The target is a DUF7344 domain-containing protein from unclassified Halobacteriales; the stretch used here may be one domain of it. The binder is a nanobody. Both chains are numbered sequentially, so the nanobody's numbers follow no antibody scheme.

Target sequence: MSSSGESADHSTVPEEVVADLLDSRRRCHLLAQLAASDGEALVEDLVAAVGAAEQNCGPSELDESTLGEVREEVFERHVPKLTATGVVEYDSMLDRLQLETPEVASRAAEELTDSGGNEVSQKQ

Starting nanobody: QVQLQESGGGLVQTGGSLRLSCKASGRHSEFFLMAWSRQAPGKQREFVASILLIGGGTYYSGSVKGRFTVSRDNAKETVYLQMNDLKPEDSAVYYCAAFFVLSQNFDDPDSLYWGRGTQVTVSS

Predicted structure:
Amino acid sequence: MSSSGESADHSTVPEEVVADLLDSRRRCHLLAQLAASDGEALVEDLVAAVGAAEQNCGPSELDESTLGEVREEVFERHVPKLTATGVVEYDSMLDRLQLETPEVASRAAEELTDSGGNEVSQKQ
Amino acid sequence: QVQLQESGGGLVQTGGSLRLSCKASGRHSEFFLMAWSRQAPGKQREFVASILLIGGGTYYSGSVKGRFTVSRDNAKETVYLQMNDLKPEDSAVYYCAAFFVLSQNFDDPDSLYWGRGTQVTVSS
């Protein structure tokens, strides 16, 4: 991230946008894992962490097929939407994501724990 | 089906300016947000700037913040990217993207539409 912070006028993502971002279970996992890494992580590490969370296993136990599927979806669907809404920043030089709106990630983590899979699954 | 048409690319010298346009046509649903991304040879596609068509918020990648400005027309069918103080590292194919957010499933590939791209080349 070349900028140490975003302009203050966009630090709050509109509620309807947040609701839409949290309608994807995988996107909630991605945000939660990114937050758990102090808001900054390599894409490949996040892909492994998301896959591990979804498979209920350690990252070293994931097969290449699972990693490939998660990686493809992250790059094709989630990173574009998360960057376009200002929730994360992508550094193409380092292949790294940085969380820009910690409150959205906190809500993603809450969606995964407060309602378990029920509420998040219904919204998906 | 949504069709996105970018225009305004070209060759410009370092320090120069260009204005890109992206016109959306086709479906009657309103886009929730529109964004610009770019891809240089040998690199992953990366986010540049976006505008939320609900609320009007804008966001920029750190590499372009302060130099690029995204805006939209009143009908929310055309989005512009004003690029000032261009640098050789800004050379890329620039793609317009549009998202249906609250009216469609985020995991549906049809919820994210890309244009064909317009080339921007910044010479030293």

The site on the target is built mainly from helical residues, with loops and a short strand beside them. It offers small or nonpolar surface at Pro14, Val17, Pro80, Ala84 and Thr85, acidic residues at Glu16, Asp20 and Asp23, and basic ones at Arg27, Arg77 and Lys81. In the starting model, the binder's Phe32, Leu52 and Phe99 pack on this surface, Ser50 hydrogen-bonds to it, and framework residues Glu46, Phe47 and Gly62 hold its edge near Ser92, Thr83 and Glu89.

All structures and binding outcomes below come from computation; none has been measured.

## p.Ser50Val with p.Asp107Trp

I'd be much obliged if you could tell me whether p.Ser50Val plus p.Asp107Trp improves the affinity of this binder for the target.

Prediction: No, affinity drops, and the starting design stays the incumbent. In the incumbent, Ser50 (CDR2) packs on the target's Ala84 and its side chain hydrogen-bonds to that residue's backbone, while Asp107 (CDR3) has no steady contact. The mutant's pose is too uncertain to read new contacts from. Valine cannot make serine's hydrogen bond, which may contribute, but the two mutations are not separated.

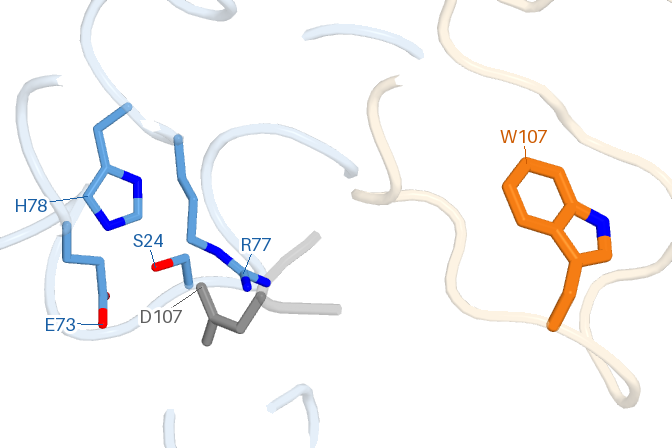
Close-up of p.Asp107Trp laid onto the earlier design's pose, with the old side chain gray, the new one orange, and target residues Ser24, Glu73, Arg77 and His78 blue. Throughout, dashed lines are the polar contacts of just the one model drawn; the description keeps to bonds found in a majority of the models.

## p.Leu52Ile

Assess whether the p.Leu52Ile mutant is likely to gain or lose affinity for the target.

Prediction: Likely neither; affinity probably holds, and the incumbent is unchanged. Leu52 in CDR2 packs on the target's Pro14, and Ile52 does the same. The two side chains are both nonpolar and equal in size, which probably explains why the swap matters so little.

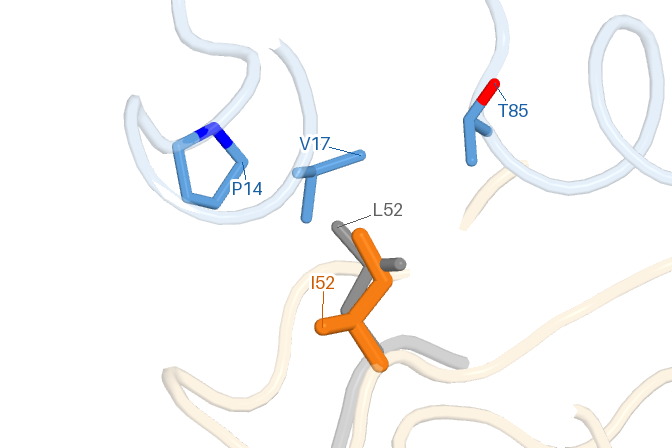
Close-up of p.Leu52Ile beside target residues Pro14, Val17 and Thr85.

## p.Phe32Leu with p.Val101Pro

Would the mutant carrying p.Phe32Leu and p.Val101Pro bind the target weaker than the incumbent, or stronger?

Prediction: Stronger, most likely, so this mutant becomes the incumbent. Phe32 in CDR1 packs on the target's Val17; Leu32 keeps that contact and also reaches Asp20. In CDR3, residue 101 only grazes Asp20, whether it is valine or proline. The added contact at position 32 may help, but proline also stiffens a backbone, and nothing here says which mutation deserves the credit.

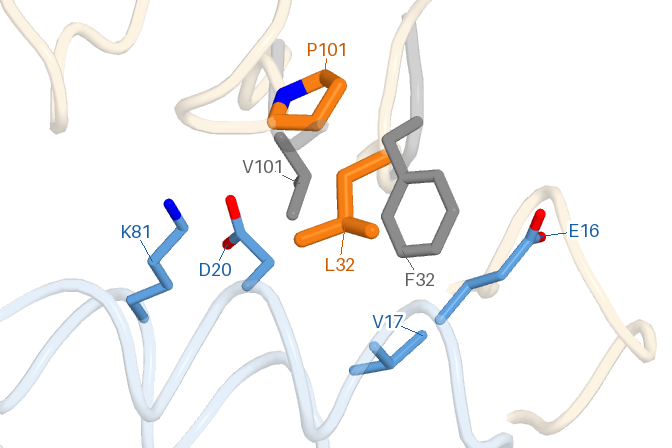
Close-up of p.Phe32Leu and p.Val101Pro beside target residues Glu16, Val17, Asp20 and Lys81.

## p.Leu32Trp

Is the p.Leu32Trp mutant predicted to strengthen or weaken binding to the target?

Prediction: Neither; predicted binding stays about the same, and the incumbent keeps Leu32. Trp32 packs on the target's Val17 and Asp20, just as Leu32 does, and the binder's Leu52 now touches Val17 as well. The larger aromatic ring brings no predicted benefit, perhaps because leucine already covers the same two residues.

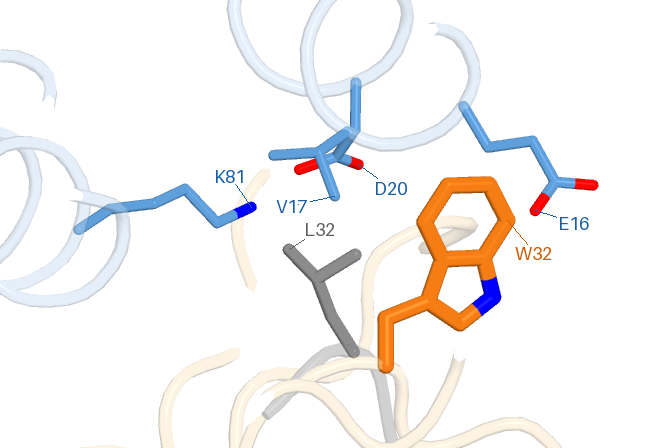
Close-up of p.Leu32Trp beside target residues Glu16, Val17, Asp20 and Lys81.

## p.Asp110Val

I'd be much obliged if you could tell me whether p.Asp110Val improves the affinity of this binder for the target.

Prediction: No, affinity drops, and by a wide margin; the incumbent stands. Asp110 in CDR3 forms salt bridges with the target's Arg27 and Lys81 and packs on Arg77. Valine carries no charge to offer these basic residues, a likely reason for the loss. The mutant's pose is too uncertain to show what Val110 does instead.

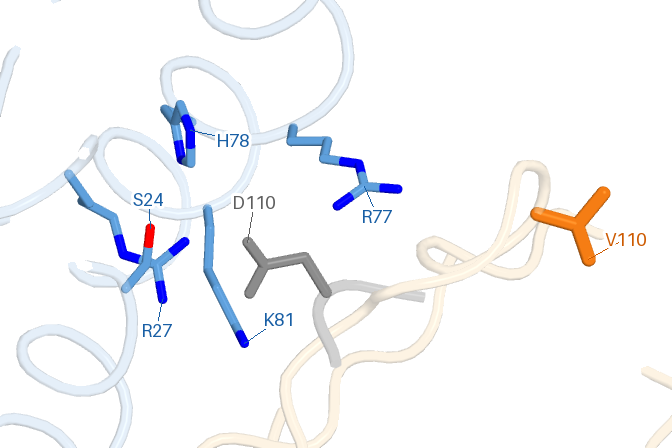
Close-up of p.Asp110Val laid onto the earlier design's pose, beside target residues Ser24, Arg27, Arg77, His78 and Lys81.

## p.Asp110Tyr

Assess whether the p.Asp110Tyr mutant is likely to gain or lose affinity for the target.

Prediction: Likely to lose affinity, so the incumbent keeps Asp110. The salt bridges to the target's Arg27 and Lys81 disappear, and the binder settles in a different pose, with Tyr110 packing on the target's Asn56. Tyrosine is polar at its tip but normally uncharged, so it probably cannot replace aspartate among basic residues.

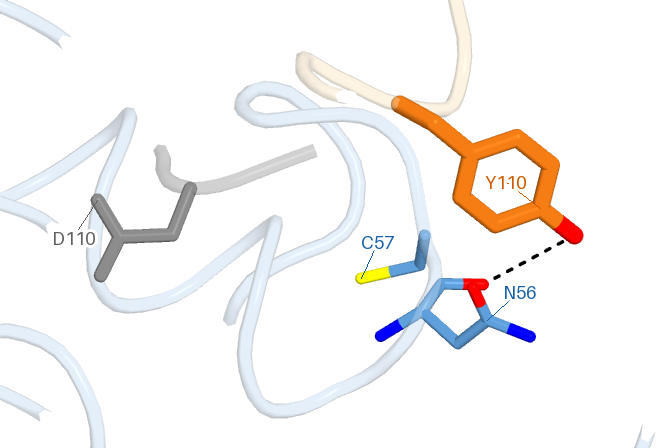
Close-up of p.Asp110Tyr, with the old binder laid onto the new pose, beside target residues Asn56 and Cys57.

## p.Asp110Leu

Would the p.Asp110Leu mutant bind the target weaker than the incumbent, or stronger?

Prediction: Weaker, most likely, and much weaker; the incumbent is retained. Leucine, like valine, gives up the negative charge that Asp110 sets against the target's Arg27 and Lys81. Again no reliable pose emerges, so any new contacts stay unknown. The missing charge remains the simplest inference, since it fits all three replacements tried here.

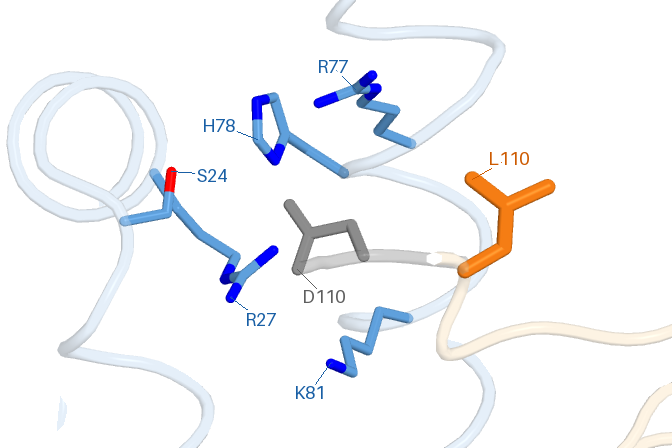
Close-up of p.Asp110Leu laid onto the earlier design's pose, beside target residues Ser24, Arg27, Arg77, His78 and Lys81.

## p.Leu102Asp

Is the p.Leu102Asp mutant predicted to strengthen or weaken binding to the target?

Prediction: Predicted to strengthen it, by a large step, and this mutant becomes the incumbent. Leu102 in CDR3 packs on the target's Asp20 and Asp23, a poor match for a nonpolar side chain. Asp102 instead forms salt bridges with Arg27, Arg77 and Lys81, and the backbone hydrogen bond from position 102 to Asp20 survives.

There are costs. Asp102 sits near the like-charged Asp20, and the binder's Asp108 and Asp110 give up their salt bridges with Arg77 and Arg27 respectively. Leu112, meanwhile, gains packing on Pro80. The new charge pairing with three basic residues probably outweighs the losses.

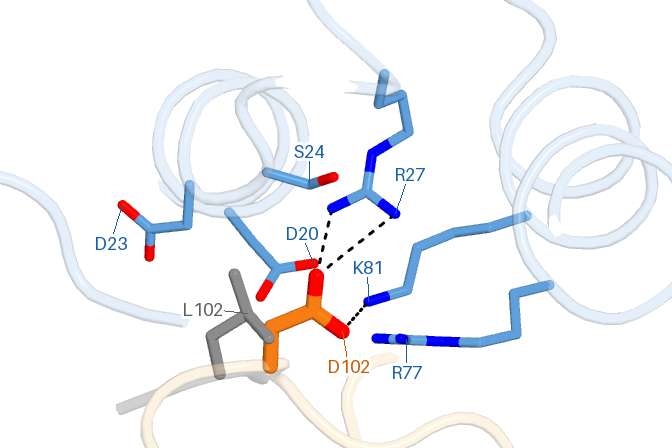
Close-up of p.Leu102Asp beside target residues Asp20, Asp23, Ser24, Arg27, Arg77 and Lys81.

## p.Asp102Asn

I'd be much obliged if you could tell me whether p.Asp102Asn improves the affinity of this binder for the target.

Prediction: No, affinity drops, and the incumbent keeps Asp102. Asn102 is nearly the same size and still hydrogen-bonds to the target's Asp20 and Lys81, but all three salt bridges are gone. The binder's Tyr59 also leaves the target's His10. With shape so well preserved, the lost charge is the likeliest reason.

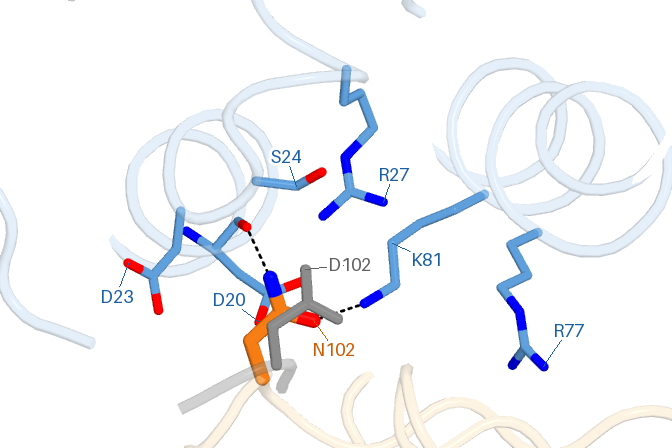
Close-up of p.Asp102Asn beside target residues Asp20, Asp23, Ser24, Arg27, Arg77 and Lys81.

## p.Ser50Thr

Assess whether the p.Ser50Thr mutant is likely to gain or lose affinity for the target.

Prediction: Likely to lose affinity, and heavily; the incumbent keeps Ser50. Ser50 packs on the target's Ala84 and hydrogen-bonds to its backbone, whereas Thr50 makes only marginal contact there. Threonine has a hydroxyl too, so its extra methyl group, in what may be a tight spot, is the plausible culprit.

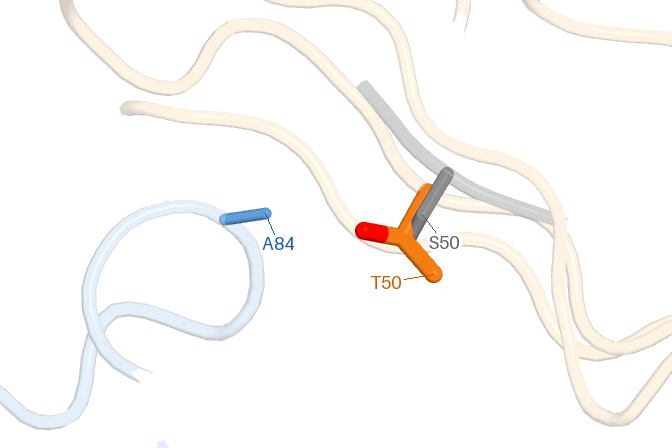
Close-up of p.Ser50Thr, with the old binder laid onto the new pose, beside target residue Ala84.

## p.Ser50Thr with p.Asp102Asn

Would the mutant carrying p.Ser50Thr and p.Asp102Asn bind the target weaker than the incumbent, or stronger?

Prediction: Weaker, most likely, by a wide margin, and the incumbent holds. Here Thr50 does hydrogen-bond to the backbone of the target's Ala84, but the packing is lost. Asn102 keeps only a hydrogen bond to Lys81. The pose shifts, and the binder's Ile54 leaves Glu16. Each mutation is also unfavorable alone, so the joint result is no surprise, though their shares cannot be divided.

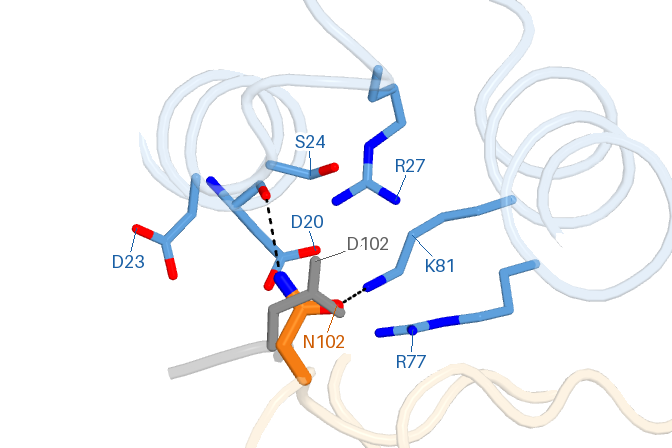
Close-up of p.Asp102Asn in this double mutant, beside target residues Asp20, Asp23, Ser24, Arg27, Arg77 and Lys81.

## p.Phe99Tyr

Is the p.Phe99Tyr mutant predicted to strengthen or weaken binding to the target?

Prediction: Predicted to weaken it, and severely, so Phe99 stays in the incumbent. Phe99 in CDR3 packs on the target's Pro80, Lys81 and Ala84. Tyr99 keeps all three contacts and adds a hydrogen bond to the backbone of Pro80. The contacts therefore do not explain the drop; at most, the added polar hydroxyl may be unwelcome here.

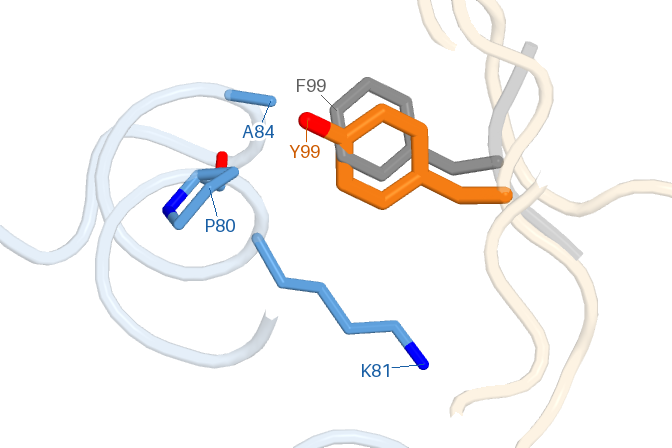
Close-up of p.Phe99Tyr beside target residues Pro80, Lys81 and Ala84.

## p.Gly55Asp

I'd be much obliged if you could tell me whether p.Gly55Asp improves the affinity of this binder for the target.

Prediction: Yes, affinity improves, and this mutant becomes the incumbent. Gly55 in CDR2 has no steady contact, and Asp55 merely brushes the target's Pro14. Its neighbor Ile54 gains packing on Pro14, while Tyr59 loses His10. The benefit may be indirect, through Ile54, but these small changes explain it only in part.

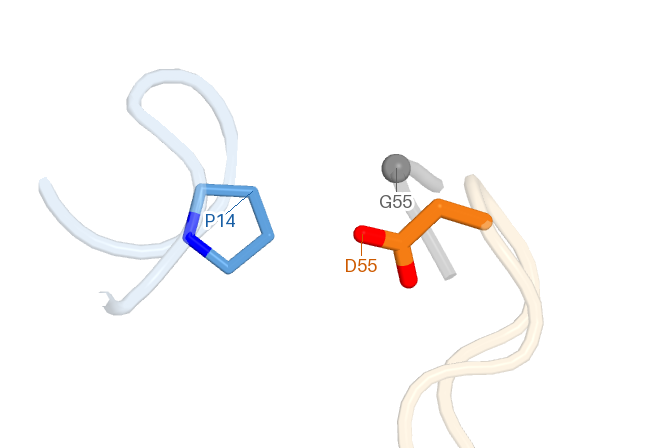
Close-up of p.Gly55Asp beside target residue Pro14.

## p.Gly57Val with p.Ser111Asp

Assess whether the mutant carrying p.Gly57Val and p.Ser111Asp is likely to gain or lose affinity for the target.

Prediction: Likely to lose affinity; the incumbent remains. Asp111 in CDR3 gains a salt bridge with the target's Lys81, where Ser111 only grazed Arg77. Residue 57 in CDR2 touches nothing steadily, before or after, yet nearby Ile54 loses its packing on Pro14. That loss may outweigh the new salt bridge, but the mutations are not separated.

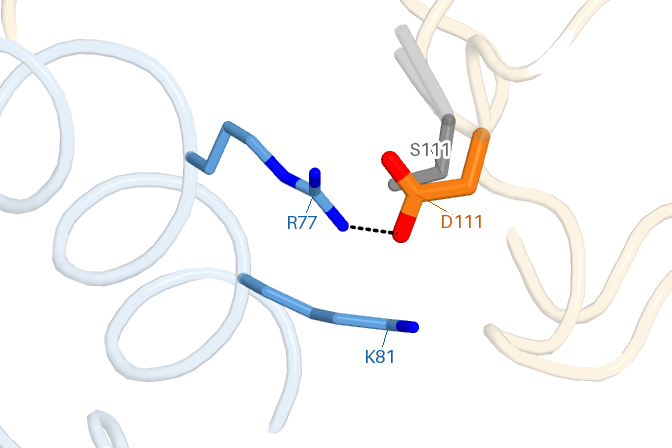
Close-up of p.Ser111Asp beside target residues Arg77 and Lys81.

## p.Ser50Trp

Would the p.Ser50Trp mutant bind the target weaker than the incumbent, or stronger?

Prediction: Weaker, most likely, and by a wide margin, so Ser50 stays. Trp50 gains contacts of its own, packing on the target's Pro14, Val17 and Thr85 and hydrogen-bonding to the backbone of Thr85. But the pose shifts: the binder's Leu33 leaves Ala84, Phe47 leaves Thr83, and Glu46 loses its hydrogen bond to Ser92. The bulky ring probably displaces the arrangement that small Ser50 allows.

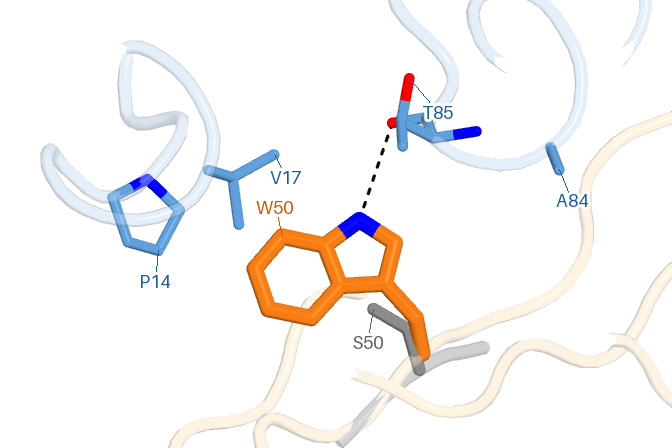
Close-up of p.Ser50Trp, with the old binder laid onto the new pose, beside target residues Pro14, Val17, Ala84 and Thr85.

## p.Glu30Gly with p.Gly57Val

Is the mutant carrying p.Glu30Gly and p.Gly57Val predicted to strengthen or weaken binding to the target?

Prediction: Predicted to weaken it, leaving the incumbent in place. Neither position has a steady contact before or after. The changes appear elsewhere in the binder: Leu33 loses the target's Ala84, and Ile54 loses Pro14. An indirect effect on the loops is plausible, but the contacts cannot assign it to either mutation.

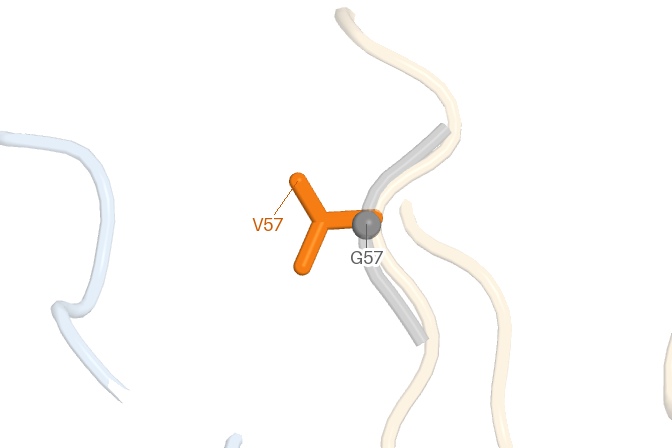
Close-up of p.Gly57Val, with no target residue close enough to be drawn.

## p.Phe99Asp

I'd be much obliged if you could tell me whether p.Phe99Asp improves the affinity of this binder for the target.

Prediction: No, affinity drops, and the incumbent keeps Phe99. Asp99 forms a salt bridge with the target's Lys81 but gives up the packing on Pro80 and Ala84 and sits near the like-charged Asp20. The binder's Asp108 and Asp110 regain Arg77 and Arg27, while Asp102 loses Arg27 and its backbone bond to Asp20. One more acid probably cannot repay the lost nonpolar contact.

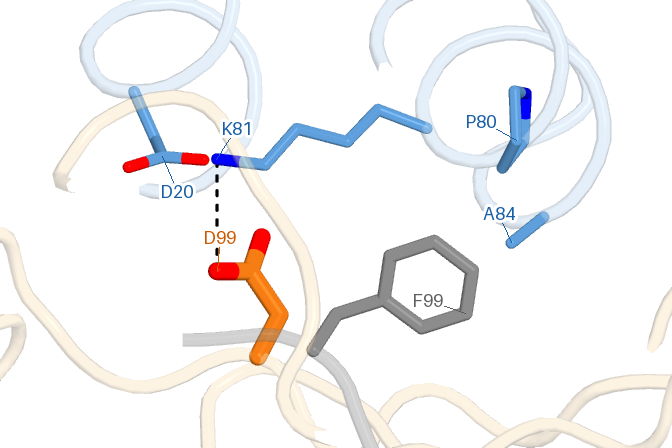
Close-up of p.Phe99Asp beside target residues Asp20, Pro80, Lys81 and Ala84.

## The best design

The overall best is the p.Gly55Asp mutant, which also carries p.Phe32Leu, p.Val101Pro and p.Leu102Asp. Its predicted binding is far stronger than the starting design's.

Final nanobody: QVQLQESGGGLVQTGGSLRLSCKASGRHSEFLLMAWSRQAPGKQREFVASILLIDGGTYYSGSVKGRFTVSRDNAKETVYLQMNDLKPEDSAVYYCAAFFPDSQNFDDPDSLYWGRGTQVTVSS

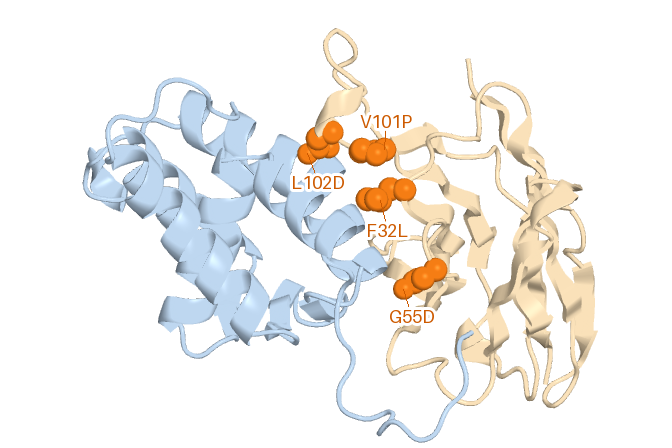
The whole final complex, with the target pale blue, the binder pale orange, and the side chains that differ from the start as orange spheres.

## What this target wants from a binder

The predictions favor a negative charge in CDR3 facing the target's Arg27, Arg77 and Lys81. Aspartate at 102 is the clearest case: both leucine and asparagine do worse. Asp110 also looks important, though it was tested only before Asp102 arrived. More acid is not automatically better, as position 99 shows.

Position 99 calls for phenylalanine against Pro80, Lys81 and Ala84; even tyrosine is predicted to cost much. Position 50 calls for small serine beside Ala84, and threonine and tryptophan are both strongly disfavored. Positions 32 and 52 ask for nonpolar side chains near Val17 and Pro14 and are more forgiving: leucine and tryptophan tie at 32, leucine and isoleucine at 52.

Aspartate at 55 is favored, for reasons only partly visible. Valine at 57 is best avoided, with some doubt, since it was always tested alongside another mutation. The value of proline at 101 is likewise unproven on its own.